# Designing a minibinder against ThsB

The target is the Thoeris protein ThsB, a TIR-like domain-containing protein from Bacillus safensis.

Target sequence: MDASLWEETKLKGENALKNLINEGLKNTSVTVLLIGRETANRKWVLYEIKQSHNRGNGLLGIYIHGIKDQYGNTDFKGPNPFKELYIDKGWYKKYLSELYPTYYWKVSMGYHYLGQWIEEAAQRAGR

Starting binder sequence: MAFTDEADGVTIRGEKDARLVGHIDVTSKRPPTRADKARVAEEAKDFIESEDIPQLNIRYRRQ

Predicted structure:
């Protein structure tokens, strides 16, 4: 595959993924981000968070490291992806972590409170 | 990996997309009641605990 064709194929794939994300967000009320160790490193997760914010959709994060895997093991807490994005105020950066809450699935008793968390995020966004 | 639950004029549809992102689409001709939202929350809990998804998008649509 020559370099020109490879670059065109890659660009088409990226544009298709952006279209998928933006079409999904067009009518989304609330995004619940499930935060594992790699979540903040995922380029397209950060793109989707930014687009959700710009559309005024509801957003919240839930750390899932306390959920046991198939072997009964938990994982380490990952970084908060909302800390990777900010609004530039010139002399001050306002990070999205100041706008959107995070919860711990286990410690915050998510099994009992998830419905409340979703409703609060929707109400904050006018959704 | 996909489900549809319809009751009392409210349809709850769940699926995972090609990115393994979970989606719950709630379609109704009336505003969702507390009971409708409780049903959505139960489906969301199942997604979070059993499907190993990185993200769950919830969409309420009025038709």
């Amino acid at each position: 595959m020559d370099a020109s064709l490879w670059e065109e194929t890659k660009l088409k794939g990226e544009n298709a993924l952006k279209n998928l994300i933006n079409e999904g967000l067009k009518n989304t009320s609330v995004t619940v981000l499930l935060i594992g160790r790699e979540t903040a490193n995922r380029k397209w997760v950060l793109y989707e968070i930014k687009q959700s914010h710009n559309r005024g959709n509801g957003l919240l994060g839930i750390y899932i490291h306390g959920i046991k895997d198939q072997y009964g093991n938990t994982d380490f807490k990952g970084p908060n992806p909302f800390k990777e994005l900010y609004i530039d105020k010139g002399w001050y950066k306002k990070y999205l972590s100041e706008l959107y809450p995070t919860y711990y699935w286990k410690v915050s008793m998510g099994y009992h409170y998830l419905g409340q968390w979703i409703e609060e995020a929707a109400q904050r966004a006018g959704r | 990996m996909a489900f549809t639950d319809e009751a009392d004029g409210v349809t709850i549809r769940g699926e995972k997309d090609a990115r393994l992102v979970g989606h719950i689409d709630v379609t109704s001709k009336r505003p969702p009641t507390r009971a409708d939202k409780a049903r959505v929350a139960e489906e969301a809990k199942d997604f979070i605990e059993s499907e190993d998804i990185p993200q769950l998008n919830i969409r309420y649509r009025r038709q």

All structures and outcomes here are computed rather than measured, with each substitution judged from a predicted interface.

## Helix 1 and its surroundings

What happens with E42M/A44L/L56A, which alters the binder's helix 1 and strand 4? Predicted binding is far weaker. In the starting design, E42 only grazes target Y111, A44 grazes target L114 and I118, and L56 forms a backbone hydrogen bond with target V32. The mutant cannot be placed reliably on the target, so no single substitution can be blamed. The starting design remains the parent sequence, from which the next mutant is made.

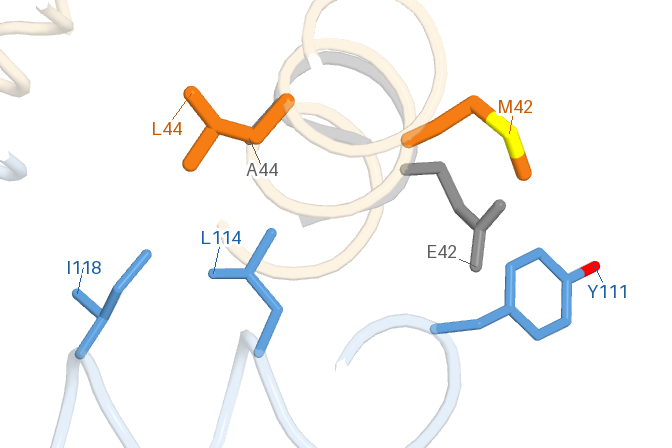
A44L and E42M are shown near target Y111, L114 and I118, with old side chains gray, new ones orange and target residues blue. Each close-up shows one of several predicted models, with close polar atoms joined by dashes; only those that persist from model to model count as bonds in the text.

How does H23Y, in strand 3, fare? It underperforms badly in silico. H23 has no steady target contact, whereas the tyrosine hydrogen-bonds to target E48. However, the binder shifts: its L56 gains contact with target L34, while its K45 loses both target L114 and a hydrogen bond to the backbone of Y111. The new bond may come at the price of a poorer overall fit.

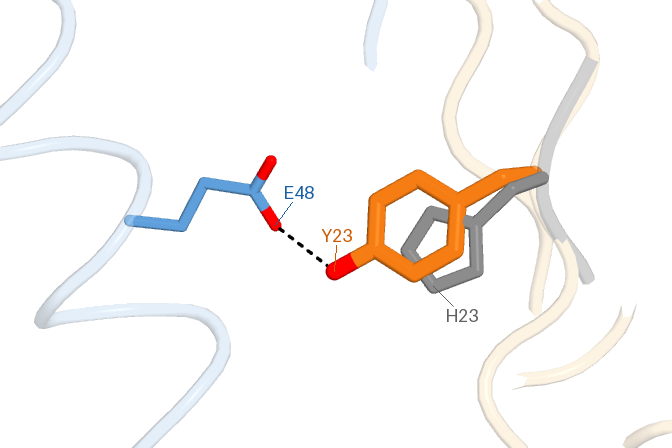
H23Y is shown with target E48, the old binder laid onto the new pose.

What does I48F/E49P do in helix 1? It is predicted to be severely damaging. In the parent sequence, I48 nestles among target L34, W105 and L114, and E49 rests against W105 and hydrogen-bonds to it. The mutant has no dependable binding geometry. Phenylalanine may crowd the site and proline may disrupt the helix, but their effects cannot be separated here.

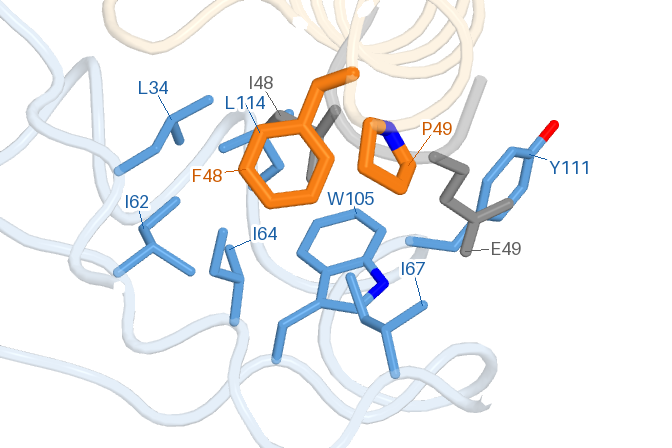
I48F/E49P is shown among target residues including L34, W105, Y111 and L114.

And R19D/K37R/I53P, spread over helix 1 and two loops? This mutant is expected to reduce affinity sharply, and its placement is uncertain. Originally, binder R19 touches target L17 and I21 and forms a salt bridge with E48, binder K37 pairs with target E119, and binder I53 leans on target L34. An aspartate facing E48 could be repelled, although either accompanying substitution could also contribute.

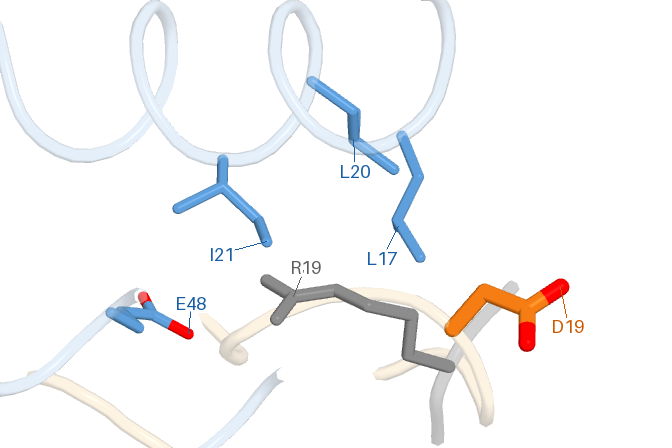
R19D is shown near target L17, L20, I21 and E48, the mutant laid onto the earlier design's pose.

## Strand 4 and the loop leading into it

What follows when P32L/P54V replaces two loop prolines? Predicted binding is stronger, and this mutant becomes the parent sequence. Binder position 32 has no steady target contact before or after, and V54 keeps the proline's backbone hydrogen bond to target L34. Elsewhere, binder R19 trades target L17 for W6, binder Y60 settles against target S29, and binder R59 leaves target T28. Removing prolines might let the backbone relax, but these contacts do not clearly explain the gain.

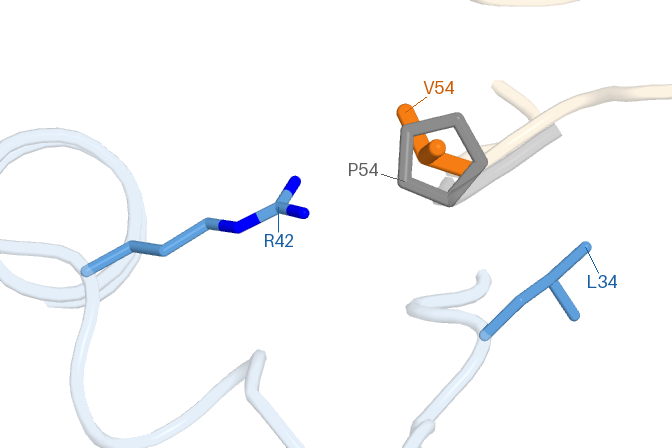
P54V is shown beside target L34 and R42.

How does K37M/E42S/I58R, in helix 1 and strand 4, compare? It underperforms by a wide margin in silico. M37 touches target G115 and E119 but cannot form the lysine's salt bridge, while S42 stays at the fringe of target Y111. I58 pairs with the backbone of target S29 and V30 and contacts I118, whereas R58 meets target D69, with the binder in a different pose. A charge may be unwelcome in the isoleucine's nonpolar setting, though the lost salt bridge could matter too.

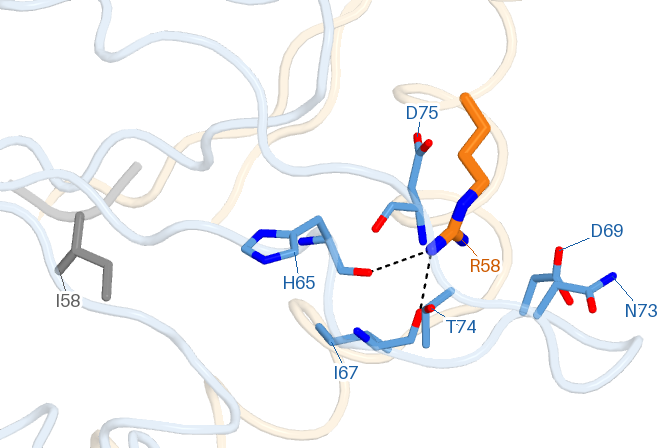
I58R is shown with target residues including H65, I67 and D69, the old binder laid onto the new pose.

What if Q55L makes a strand 4 position nonpolar? The substitution is predicted to be advantageous and joins the parent sequence. The glutamine touches target T31 and hydrogen-bonds to E48, while the leucine lies against target L33 and E48. Binder V54 also gains target V45, and binder N57 hydrogen-bonds to E48 as it does in the starting design. Leucine plausibly supplies nonpolar contact while a neighbour satisfies the carboxylate.

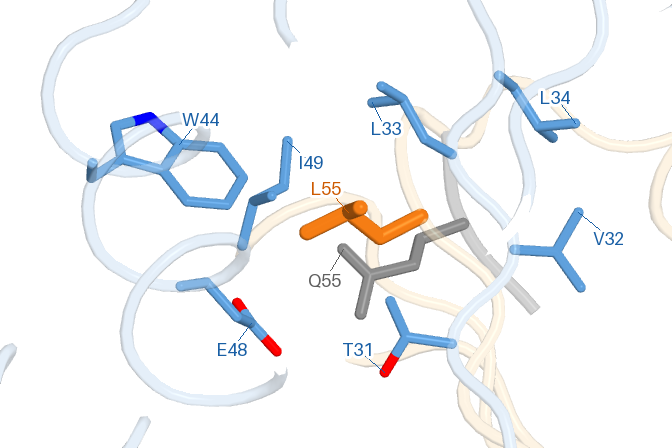
Q55L is shown among target residues including T31, L33, W44 and E48.

What comes of A44L/F47M/I53L, in helix 1 and the following loop? The combination is expected to enhance affinity, and all three substitutions pass into the parent sequence. Their own contacts hardly change: position 44 still skims target L114 and I118, 47 has no steady partner, and 53 still rests on target L34. Along strand 4, however, binder L56 gains packing against target V32 and L34, and binder I58 against target V30, while binder R19, K37 and N57 lose some packing. A better-seated strand may be the reason, but no one substitution can take the credit.

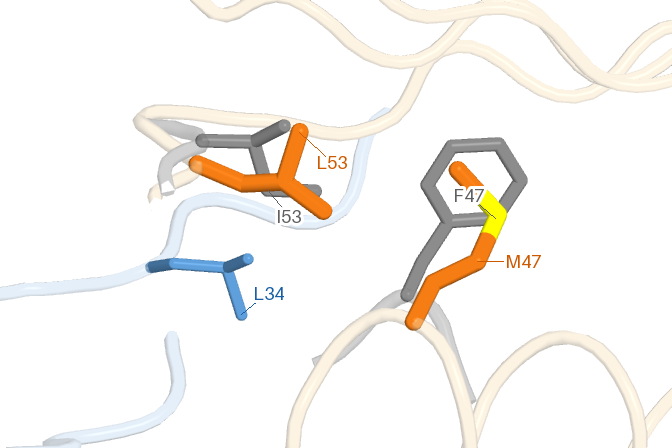
I53L and F47M are shown with target L34.

## Around target W105 and L34

Does an aromatic ring in helix 1, through E49Y, make a difference? It is predicted to be tolerated, with no clear gain, so the parent sequence keeps E49. The tyrosine preserves the contact and hydrogen bond with target W105 and also reaches I67 and Y111. Among other changes, binder R19 and V21 lose their contact with target W44, and binder K45 loses target L114. Gains and losses may cancel.

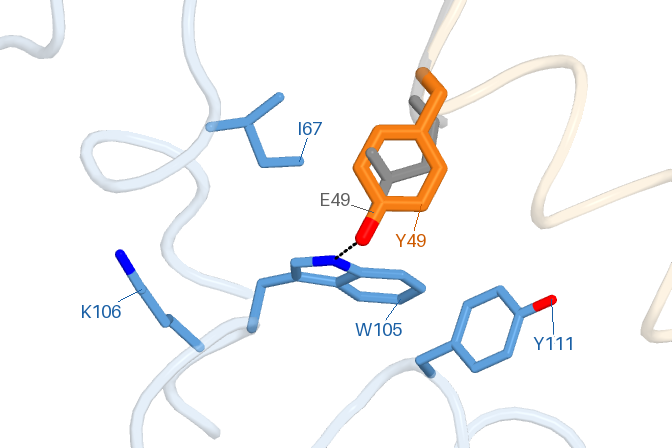
E49Y is shown with target I67, W105, K106 and Y111.

What about a ring in the loop, with L53Y? Predicted binding is about the same, and the leucine stays. The tyrosine only brushes target L34, and binder L56 loses its packing against target V32. In possible compensation, binder E49 forms a salt bridge with target K106 and binder E51 meets target I67.

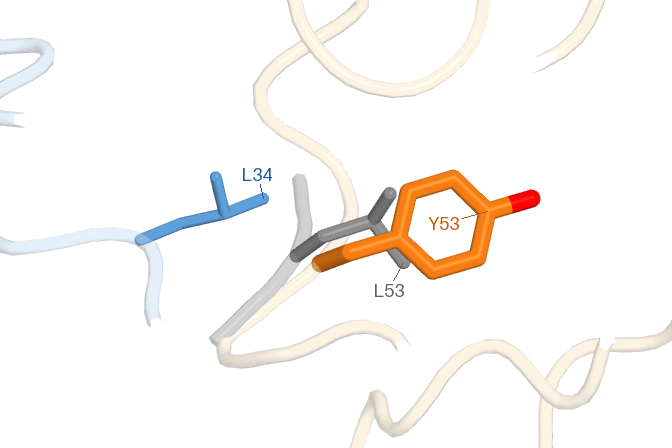
L53Y is shown beside target L34.

How does V54T, which adds a hydroxyl to the same loop, perform? It matches the parent sequence in silico and is not carried forward. Threonine, branched like valine, retains the backbone bond to target L34 and the contact with V45. Binder positions 19, 21 and 54 all lose target W44, which suggests that those contacts are dispensable here.

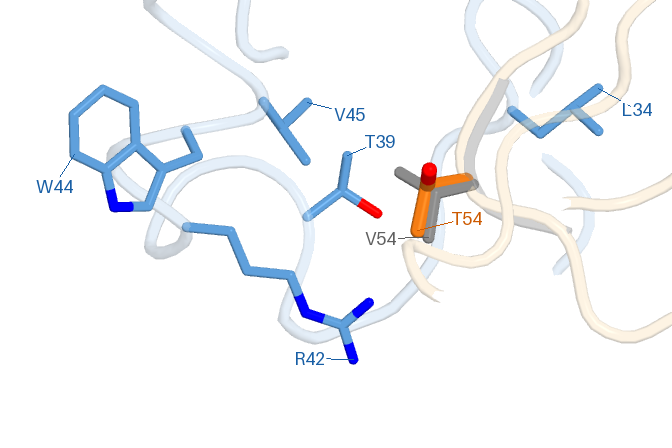
V54T is shown with target L34, T39, R42, W44 and V45.

Where does E49L/L55M, in helix 1 and strand 4, leave the design? Expected affinity is essentially unchanged, and the parent sequence stands. L49 gives up the hydrogen bond to target W105 but lies against I67, W105 and Y111. M55 keeps target T31 and E48 while losing L33 and W44. Nonpolar contact at position 49 seems able to stand in for the hydrogen bond, at least in this pairing.

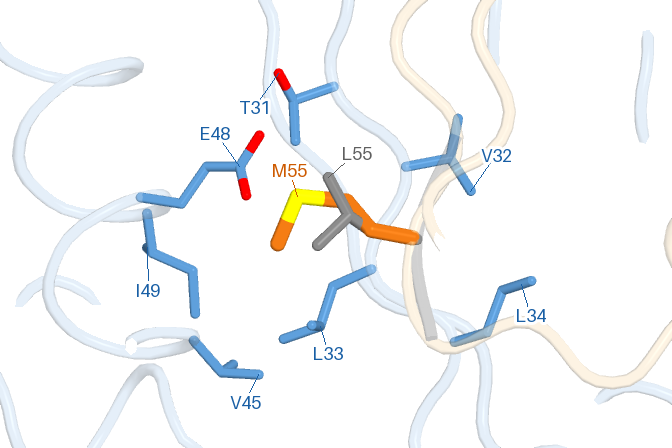
L55M is shown among target residues including T31, L33, V45 and E48.

## The helix face and the paired strands

What is the effect of K37H/I58A, in helix 1 and strand 4? Predicted binding is much weaker. H37 touches target G115 in place of the salt bridge to E119. A58 loses the isoleucine's packing against target V30 and I118, and its backbone pairs with V32 instead of S29 and V30. This suggests a strand that has slipped out of register, although either substitution could drive the loss.

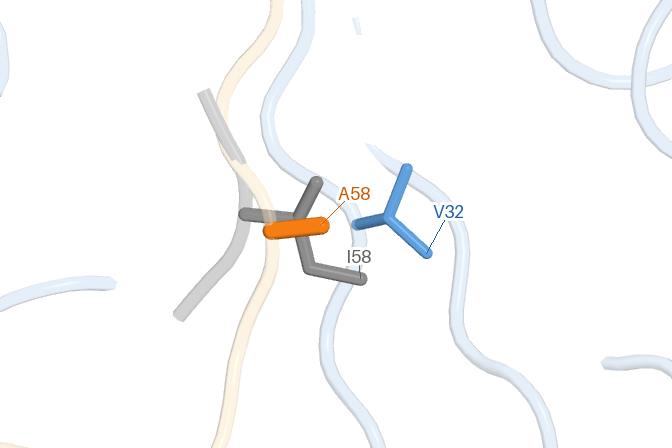
I58A is shown with target V32, the old binder laid onto the new pose.

What happens when K45L/V54T changes helix 1 and the loop together? The pair is predicted to be highly damaging. L45 still touches target W105 and Y111, but loses L114 and the lysine's hydrogen bond to the Y111 backbone. T54 keeps its backbone bond to target L34 without packing against W44 or V45. Since V54T alone is tolerated, suspicion falls on K45L.

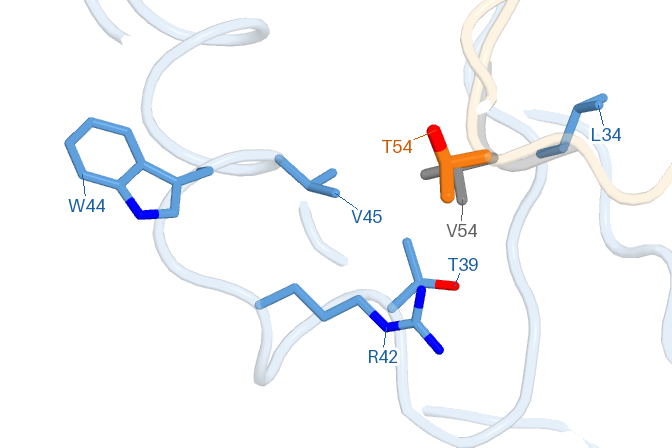
The V54T substitution of this pair is shown with target L34, T39, R42, W44 and V45.

How does the binder respond to V21I/K37Y/L56F, with larger side chains in strand 3, helix 1 and strand 4? It underperforms heavily in silico. I21 leaves target W44 and only skirts R42 and V45. Y37 exchanges the salt bridge for a hydrogen bond to target E119 and touches G115 and I118, while F56 keeps target L34 but loses the backbone pairing with V32. The binder shifts, and its K45 loses target W105, L114 and the Y111 backbone bond. The added bulk may displace contacts that matter more than the new ones.

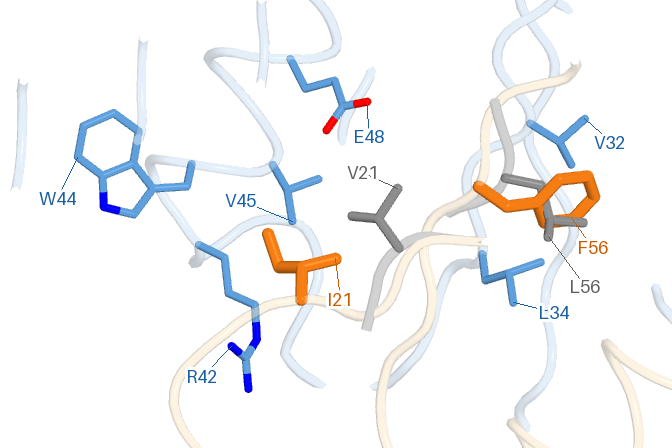
L56F and V21I are shown with target V32, L34, R42, W44, V45 and E48.

What does a charge in helix 1, from L44K, bring? It is expected to reduce affinity. The leucine lightly touches target L114 and I118, and the lysine makes fuller contact with I118. Yet binder K37 loses its salt bridge to target E119, and binder R19 and V21 lose target W44. The new charge may sit poorly beside this nonpolar patch, or disturb K37 two helical turns away.

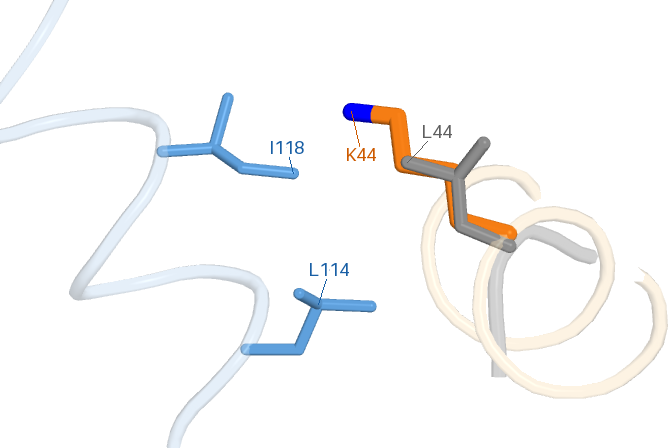
L44K is shown beside target L114 and I118.

And R19K/E49Q/N57V, across a loop, helix 1 and strand 4? Predicted binding is far weaker. K19 touches target L17, abandoning W44 and the salt bridge to E48. V57 contacts target L25 and T28 but cannot make the asparagine's hydrogen bonds to T31 and E48. Because Q49 preserves the interactions with target W105, the loss of polar partners for E48 is the likelier cause, though none of these substitutions is tested alone.

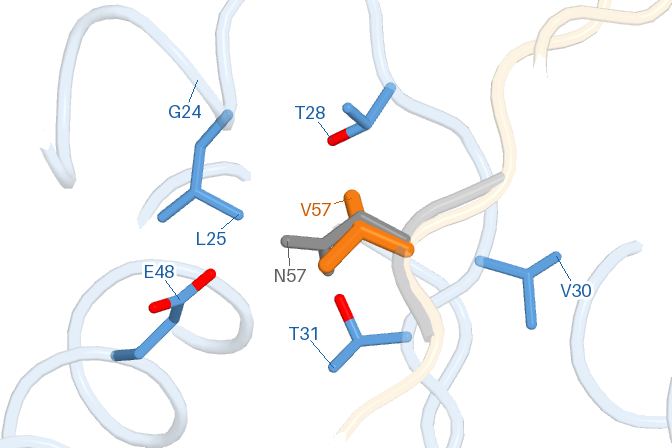
N57V is shown among target residues including L25, T28, T31 and E48.

What does K45L do by itself? It is predicted to be strongly damaging. The leucine keeps target W105 and Y111 but loses L114 and the hydrogen bond to the Y111 backbone, with no other contacts changing. Lysine probably suits this site because its long hydrocarbon stem lies along nonpolar residues while its amino group reaches a backbone carbonyl. Leucine is shorter and has no such donor.

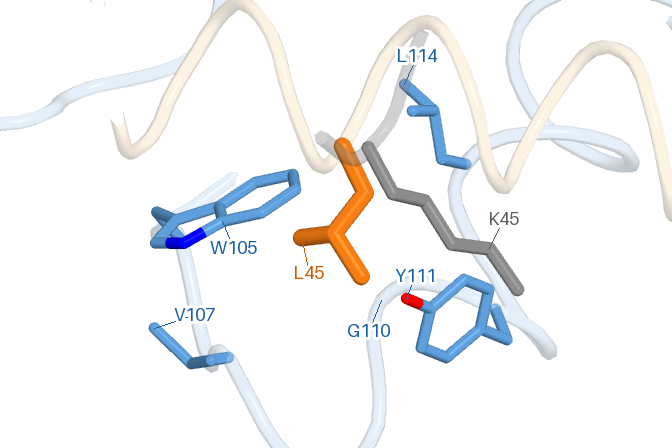
K45L is shown with target W105, V107, G110, Y111 and L114.

How does L44A/K45L/V54G, in helix 1 and the following loop, turn out? It greatly underperforms in silico, and no reliable bound arrangement emerges. In the parent sequence, L44 borders target L114 and I118, K45 bonds to target Y111, and V54 lies against target W44 and V45. K45L is already costly alone, and a flexible glycine may loosen the loop further, but the shares of L44A and V54G are unknown.

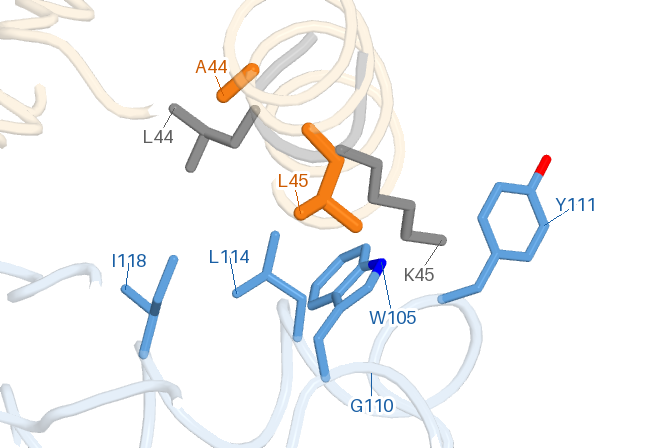
K45L and L44A are shown near target W105, Y111, L114 and I118, the mutant laid onto the earlier design's pose.

## The interface as a whole

The best design carries P32L/A44L/F47M/I53L/P54V/Q55L, and its predicted binding is far stronger than that of the starting design.

Final binder sequence: MAFTDEADGVTIRGEKDARLVGHIDVTSKRPLTRADKARVAEELKDMIESEDLVLLNIRYRRQ

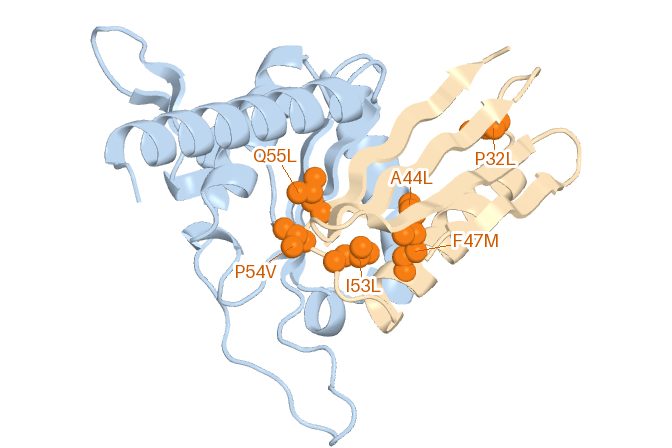
The final complex is shown with the target pale blue, the binder pale orange and the side chains that differ from the start as orange spheres.

What, then, does this target want? The predictions favor a binder whose positions 54, 56 and 58 pair with the target backbone at L34, V32 and S29 to V30. Medium-sized nonpolar side chains suit this stretch, as in binder V54, L55, L56 and I58, with the clearest evidence for leucine over glutamine at 55.

On helix 1, they favor K45, which combines nonpolar contact with a bond to the target Y111 backbone, and an aliphatic I48 against target L34, W105 and L114. The best models also give the target's glutamates partners: binder R19 and N57 for E48, and binder K37 for E119. Support for these three and for I48, L56 and I58 comes only from contacts and combined substitutions. Binder positions 49, 53 and 54 allow some variety.

The predictions argue against leucine at 45, lysine at 44 and tyrosine at 23, and against combinations that disturb the strand pairing or strip the glutamates of their partners. They favor preserving these interactions over adding contacts that move the binder.